Side-chain swaps in a minibinder against PaaD

The target was the phenylacetic acid degradation protein PaaD from Sulfobacillus.

Target sequence: MSEESRDIFGEELGIIIDKAEPGQVIAHLSIAEKHLNQHGTAHGGVIFTLADAVFARASNIHGIPAVALDTSMTFIRAARSGETLYAYCQEAALRRRVAVYTVEIKSQDQLVALFRGTVFRIPPEGETKAGTHN

Starting binder: SERLYRMIDAMRALAEELLQIGDREERRRAVREFLDRHLGDDYDPDDPEVIEQAFLKPAETGDPGALPLTPQ

Backbone model:
């Protein structure tokens, strides 16, 4: 198993990628005691990390290096130990330099959080234009 | 990937420049000039608007730890 592309932080948290294809990435995380905040609900950082994991995978699946410009998350409903969170990432826009992704985080088909991320894409330079560079 | 990190450094400098510009249209022009300098015309005409909005979203969104310009 290659170590070069692993998301070690996500794996240590217990994030499992269920599906990864262009335009769609799905993952889940079973919430345990180690994921809880001081109030006994899933830590906002854990929920964010789950969204970020599918966002990162989706933005990289085309083989084009990408840099996150912005991410935002709205928390809708708390999640508790014993719940399984599912992240559904959709590619909302794909252009040469910009891509936008949305992620819905759900537990038992109920919305827990919404995420949006924008990446700047750095594709290879096109062919050298005729006569422009030696 | 040295090319990626050089672009990240350049974009960080752009973000710092945009913080000093109060006028939205001036910020969009600065982004367009950055893209022209680094990419020529190899970008979508609407990219400056999307990029400007992404860099300077209001702080009230409460983005809980998103690191701008993080390599994916």
């Amino acid at each position: 198993m290659s170590e070069e592309s692993r998301d070690i932080f996500g794996e240590e948290l217990g994030i499992i990628i269920d599906k990864a294809e262009p335009g769609q990435v799905i993952a889940h995380l079973s919430i345990a005691e180690k994921h809880l905040n001081q109030h006994g609900t899933a830590h906002g950082g854990v929920i964010f990390t789950l969204a970020d994991a599918v966002f990162a995978r989706a933005s990289n699946i085309h083989g084009i290096p990408a840099v996150a410009l912005d991410t935002s998350m709205t928390f809708i409903r708390a999640a508790r130990s014993g719940e399984t969170l599912y992240a559904y990432c959709q590619e909302a826009a794909l252009r040469r330099r910009v891509a936008v992704y949305t992620v819905e985080i759900k537990s038992q088909d109920q919305l827990v959080a919404l995420f949006r991320g924008t990446v700047f894409r750095i594709p290879p330079e096109g062919e050298t234009k005729a006569g422009t560079h030696n | 990937s040295e090319r990626l990190y050089r672009m990240i450094d350049a974009m960080r400098a752009l973000a710092e420049e945009l913080l000093q510009i109060g006028d939205r249209e001036e910020r969009r022009r600065a982004v367009r000039e950055f893209l022209d300098r680094h990419l020529g015309d190899d970008y979508d005409p609407d990219d400056p608007e999307v990029i400007e909005q992404a860099f300077l979203k209001p702080a009230e969104t409460g983005d809980p730890g998103a690191l701008p310009l993080t390599p994916q």

All structures and effects on binding described here were computed, not measured.

Trial 1. L39M/D44T/Q72E changed three binder residues. L39 lay against target R97 and D44 against R95, while the backbone of Q72 hydrogen-bonded to target N60 and A66. The modelled interface deteriorated, so the starting design remained the current lead. The variant could not be placed reliably, and no single swap can be blamed.

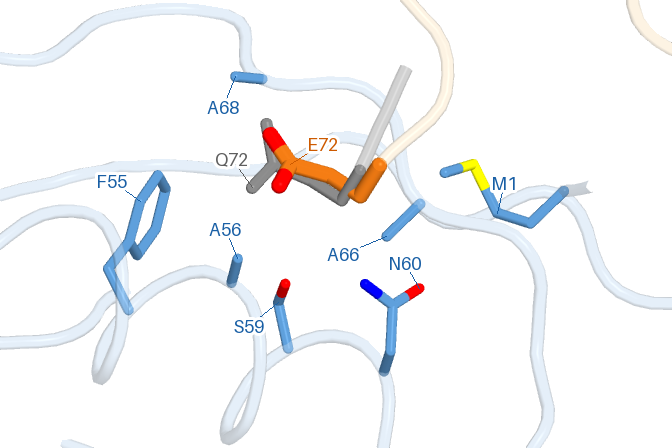
Q72E near target F55, N60 and A66, with the old side chain gray, the new one orange and target residues blue. Only one of the repeated predictions is pictured each time, with dashes for its possible hydrogen bonds; some don't hold up in repeat predictions, and the text doesn't count them.

Trial 2. P68L replaced a loop proline that grazed target A68 and L69. Predicted binding was about the same, and the swap was dropped. Leucine rested against target A68 and T71 and made a backbone hydrogen bond with target L69, but these additions brought no clear benefit.

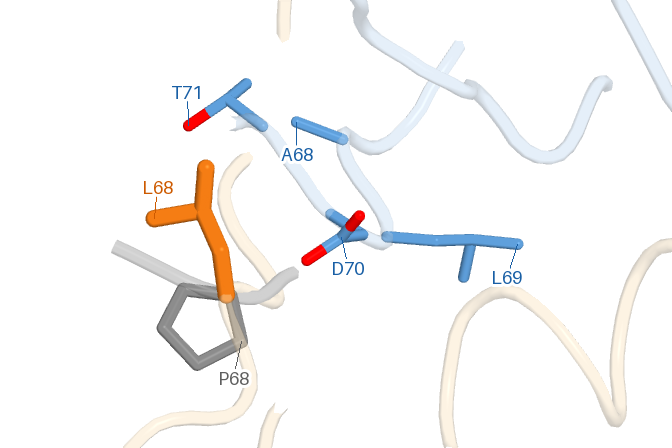
P68L beside target A68, L69, D70 and T71.

Trial 3. D44N removed the charge from a loop residue lying against target R95. The modelled interface held level, and aspartate stayed. Asparagine only brushed R95 while binder D47 leaned onto it, suggesting that a negative charge at 44 was dispensable.

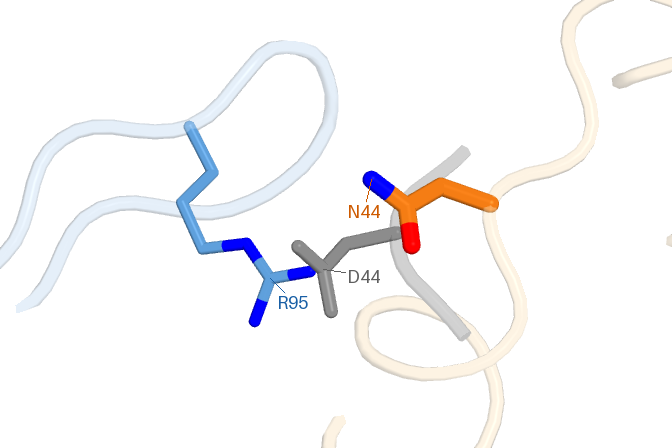
D44N beside target R95.

Trial 4. D47E lengthened a helix 3 residue that formed a salt bridge with target R95 and touched V98. The variant was predicted to bind better and became the current lead. Glutamate lay along target R95, R97 and V98, hydrogen-bonding to the backbone of the last two, while binder D46 picked up a salt bridge to R95. The extra methylene probably brought the carboxylate within reach of the backbone NH groups.

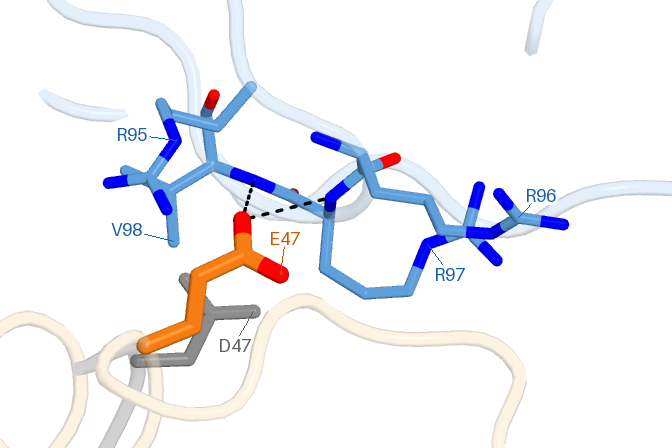
D47E with target R95, R96, R97 and V98.

Trial 5. I8V trimmed a helix 1 side chain resting on target V67. Predicted binding hardly moved, and isoleucine stayed. Valine kept the contact, so the extra carbon seemed unnecessary.

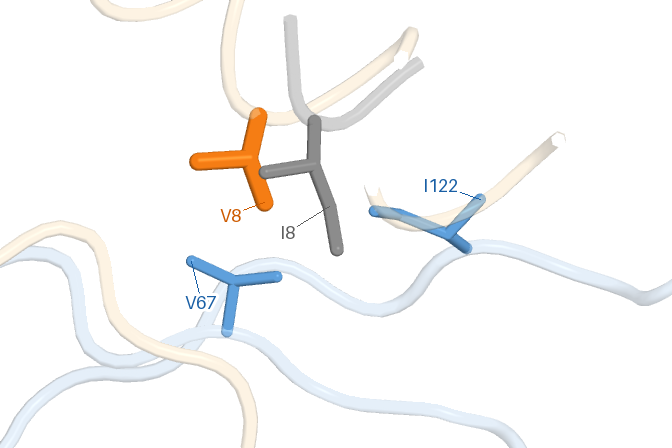
I8V near target V67 and I122.

Trial 6. I8V/A15G/P58W combined that trim beside target V67 with swaps at two helical positions lacking stable target contacts. The modelled interface improved, and all three were carried forward. The binder shifted: W58 met target L69, binder M11 and L39 reached target V67 and F120 respectively, and V8 only skimmed the surface. Replacing a helix proline with a large hydrophobic ring is a plausible cause, but that swap was never tested alone.

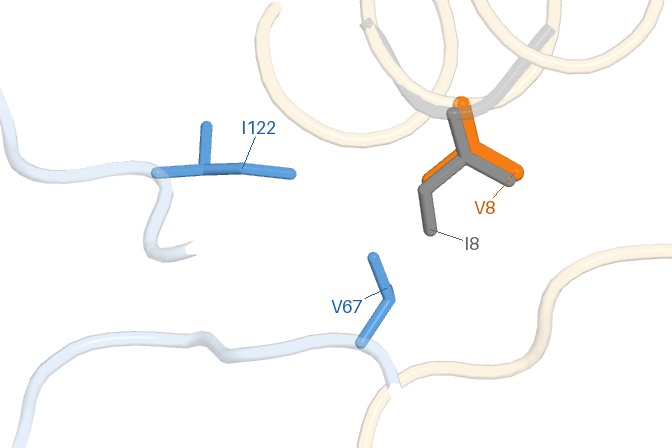
I8V, one of three swaps, near target V67 and I122.

Trial 7. D46E/P71D/Q72E altered the salt bridge partner of target R95 and the binder's last two residues. P71 grazed target A66 and V67; Q72 touched target A56 and A68 and bonded through its backbone to N60 and A66. The variant was predicted to bind far worse. E46 kept the bridge, but D71 and E72 merely brushed target N60. Two added carboxylates probably suited this largely nonpolar patch poorly.

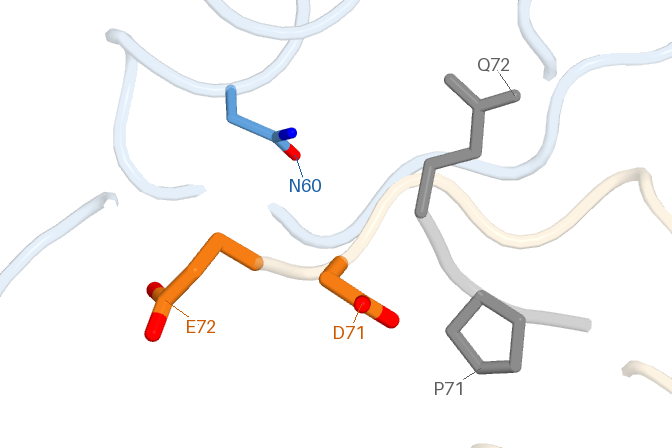
Q72E and P71D near target N60.

Trial 8. E16A changed a helix 1 residue with no lasting target contact. The modelled interface deteriorated sharply. Alanine made no lasting contact either, yet others rearranged, with binder L4 leaving target P65 and M7 leaving target F120. The local contacts do not explain the loss.

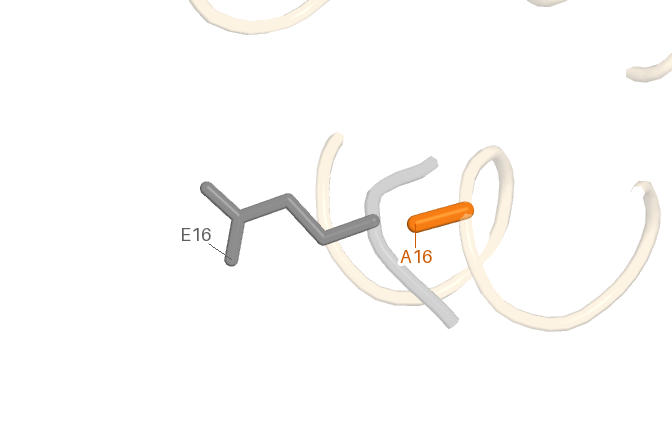
E16A, with no target residue near enough to show.

Trial 9. D46E/A54S/Q72I revisited D46, paired with target R95, and Q72, lying on target A56 and A68; binder A54 lightly touched target L69, D70 and T118. Predicted binding was essentially unchanged, and none was kept. E46 retained its bridge, S54 met target L69, and I72 preserved the backbone bonds while contacting target F55, A56, A66 and V119. This points to the acidic tail, rather than D46E, as the likelier problem in trial 7.

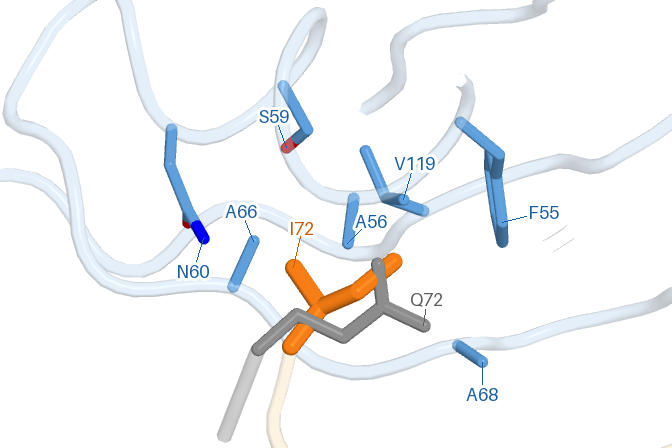
Q72I among target F55, A56, N60, A66 and V119.

Trial 10. D44H replaced an aspartate that now touched target R95 and R96, with a salt bridge to the first and a hydrogen bond to the second's backbone. The modelled interface improved, making this the current lead. Histidine kept only contact with R95, but binder E47 gained contacts with target R96 and V98. Giving up the bonds at 44 may have let E47 settle more closely.

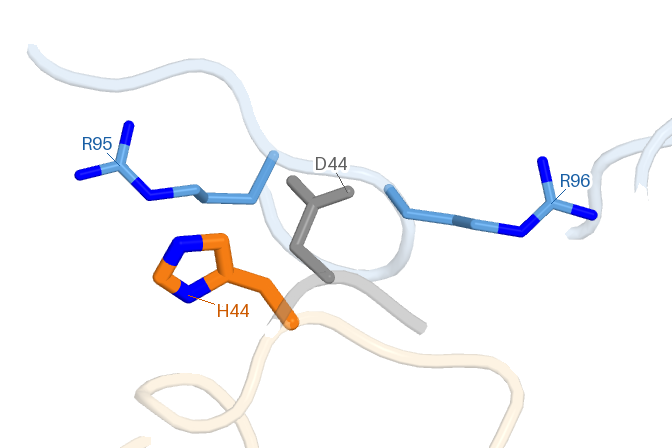
D44H beside target R95 and R96.

Trial 11. D41Y/E47A/L67F changed binder residues that respectively formed a salt bridge with target K129, hydrogen-bonded to the backbone of target R96 through V98, and paired backbones with target L69. Predicted binding was far worse, with no dependable placement. Losing the E47 carboxylate is a likely contributor, though the swaps were not separated.

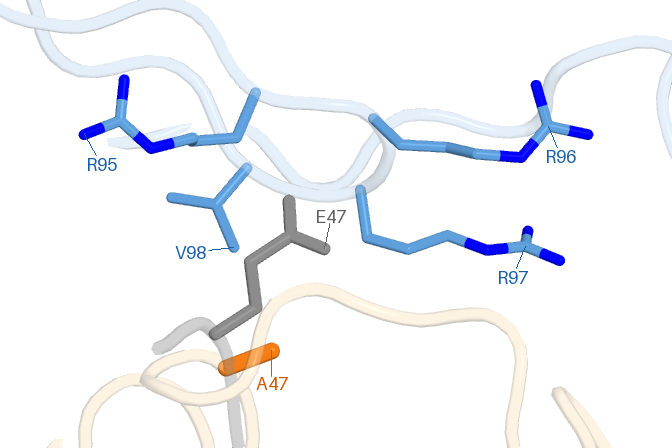
E47A with target R95, R96, R97 and V98.

Trial 12. I51V shortened a helix 3 residue nestled against target V98 and F120. The modelled interface deteriorated greatly, leaving the binder's position uncertain. Unlike position 8, this site apparently needed isoleucine's extra carbon to fill a hydrophobic gap.

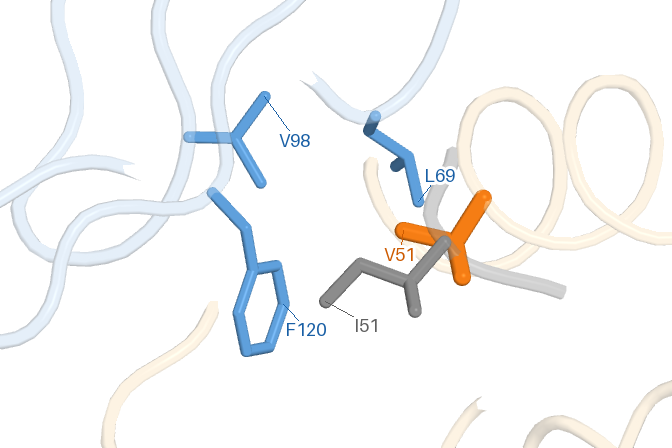
I51V near target L69, V98 and F120.

Trial 13. V50K put lysine at the neighboring position, where valine touched target V98. The variant was predicted to bind much worse, and no reliable complex emerged. A positive charge was probably unwelcome at a nonpolar contact near the target's three consecutive arginines.

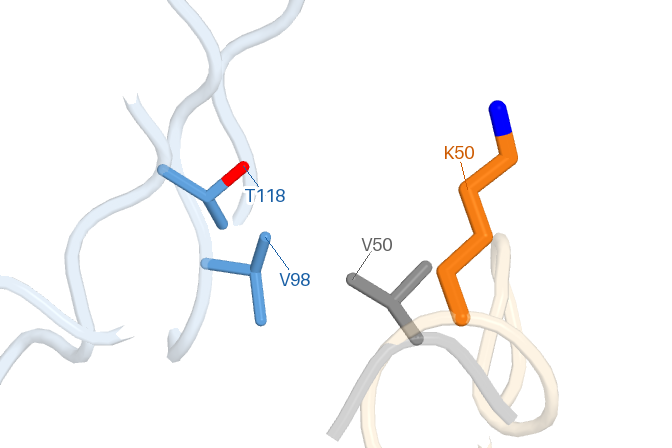
V50K near target V98 and T118.

Trial 14. G65N added a side chain to a loop glycine whose backbone bonded to that of target T71. The modelled interface deteriorated. Asparagine held no consistent target contact, perhaps because the bond required a backbone shape that glycine adopts more easily.

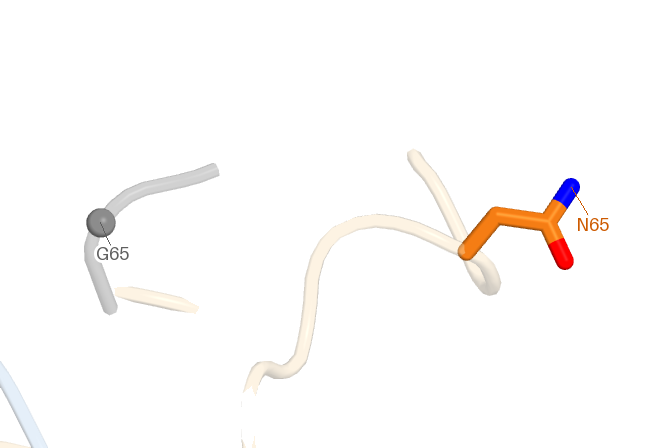
G65N, with no target residue near enough to show.

Trial 15. R3Y replaced a helix 1 arginine that hydrogen-bonded to the backbone of target P123. Predicted binding became far worse. Tyrosine lay against target I122, P124 and E125, but that bond vanished, as did binder M7's contact with target F120 and G65's bond to target T71. Accommodating the ring may have pulled the binder out of alignment.

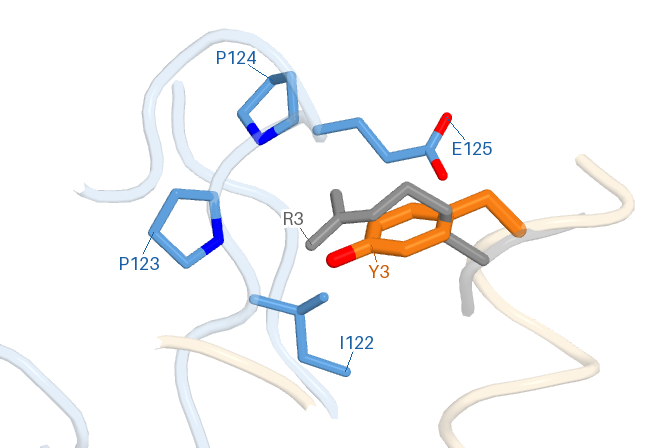
R3Y beside target I122, P123, P124 and E125.

Trial 16. E47Q neutralized the glutamate bonded to the backbone of target R96, R97 and V98. The modelled interface deteriorated severely, and the binder could not be placed with confidence. Glutamine has similar reach, so this arginine-rich loop probably required the carboxylate's charge and two accepting oxygens.

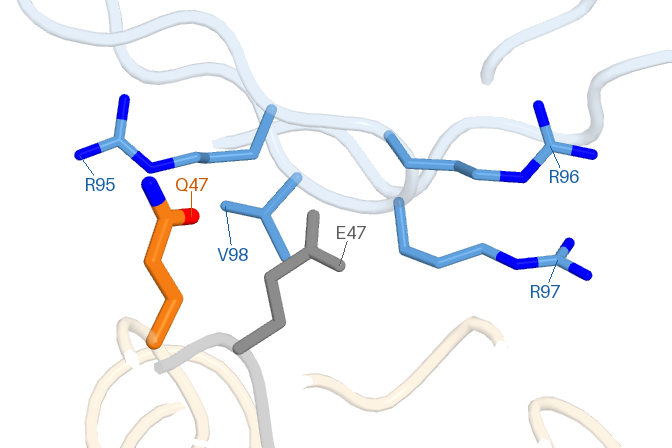
E47Q with target R95, R96, R97 and V98.

Trial 17. L4M/D41T/L69R changed binder L4, resting on target I122, D41, paired with target K129, and binder L69, backbone-bonded to target A68. The combination was predicted to bind far worse. Without a trustworthy structure, lost charge pairing cannot be distinguished from disturbed packing.

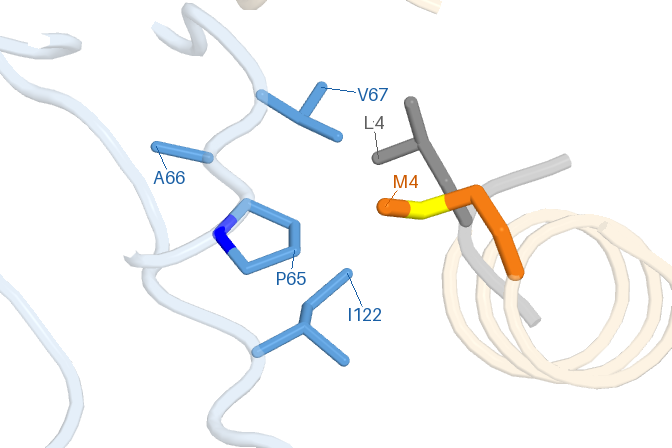
L4M near target P65, V67 and I122.

Trial 18. R3E reversed the charge of the arginine bonded to target P123. The modelled interface deteriorated heavily. Glutamate only grazed target P124. It cannot donate a hydrogen bond to a backbone carbonyl, and target E125 and E127 may have repelled it.

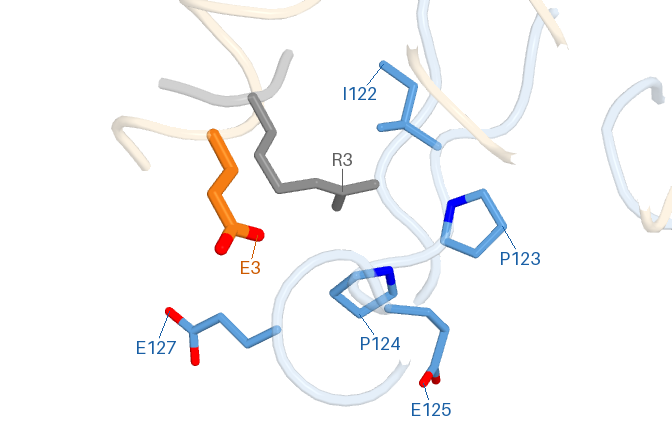
R3E near target P123, P124, E125 and E127.

The best design overall came from trial 10. It carried I8V/A15G/D44H/D47E/P58W and was predicted to bind far better than the start, with a confidently modelled interface.

Final binder: SERLYRMVDAMRALGEELLQIGDREERRRAVREFLDRHLGDDYHPDEPEVIEQAFLKWAETGDPGALPLTPQ

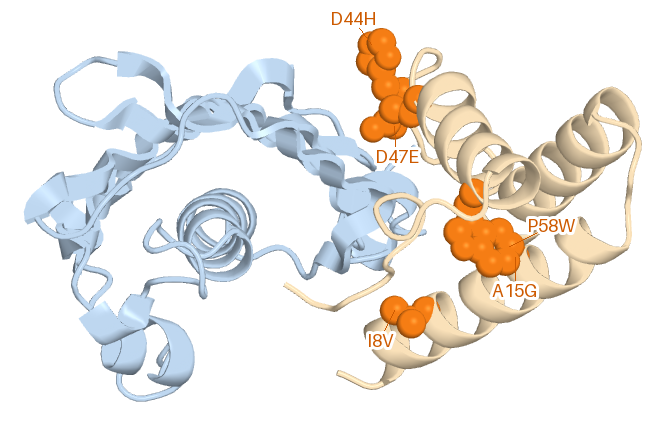
The final complex, with the target pale blue, the binder pale orange and side chains that differ from the start as orange spheres.

At the target's R95 to V98 stretch, the predictions favor glutamate at binder position 47, where both length and charge appear to matter. Binder D42 adds salt bridges to target R96 and R97, while position 44 did better with histidine than aspartate. At position 3, they favor arginine reaching the backbone of target P123.

They also favor hydrophobic cover of target V98, F120 and I122, supplied by binder V50 and I51 along with L4, M7, M11 and L39. Position 8 accepts valine or isoleucine. In the binder's tail, G65, L67, L69, T70 and Q72 pair backbones with the target's A66 to T71 strand, with glycine preferred at 65 and glutamine or isoleucine tolerated at 72.

The predictions argue against shrinking I51, placing lysine at 50, neutralizing E47, replacing R3 with tyrosine or glutamate, and probably adding acids to the tail's end. They also favor keeping binder E16, despite its lack of a stable target contact.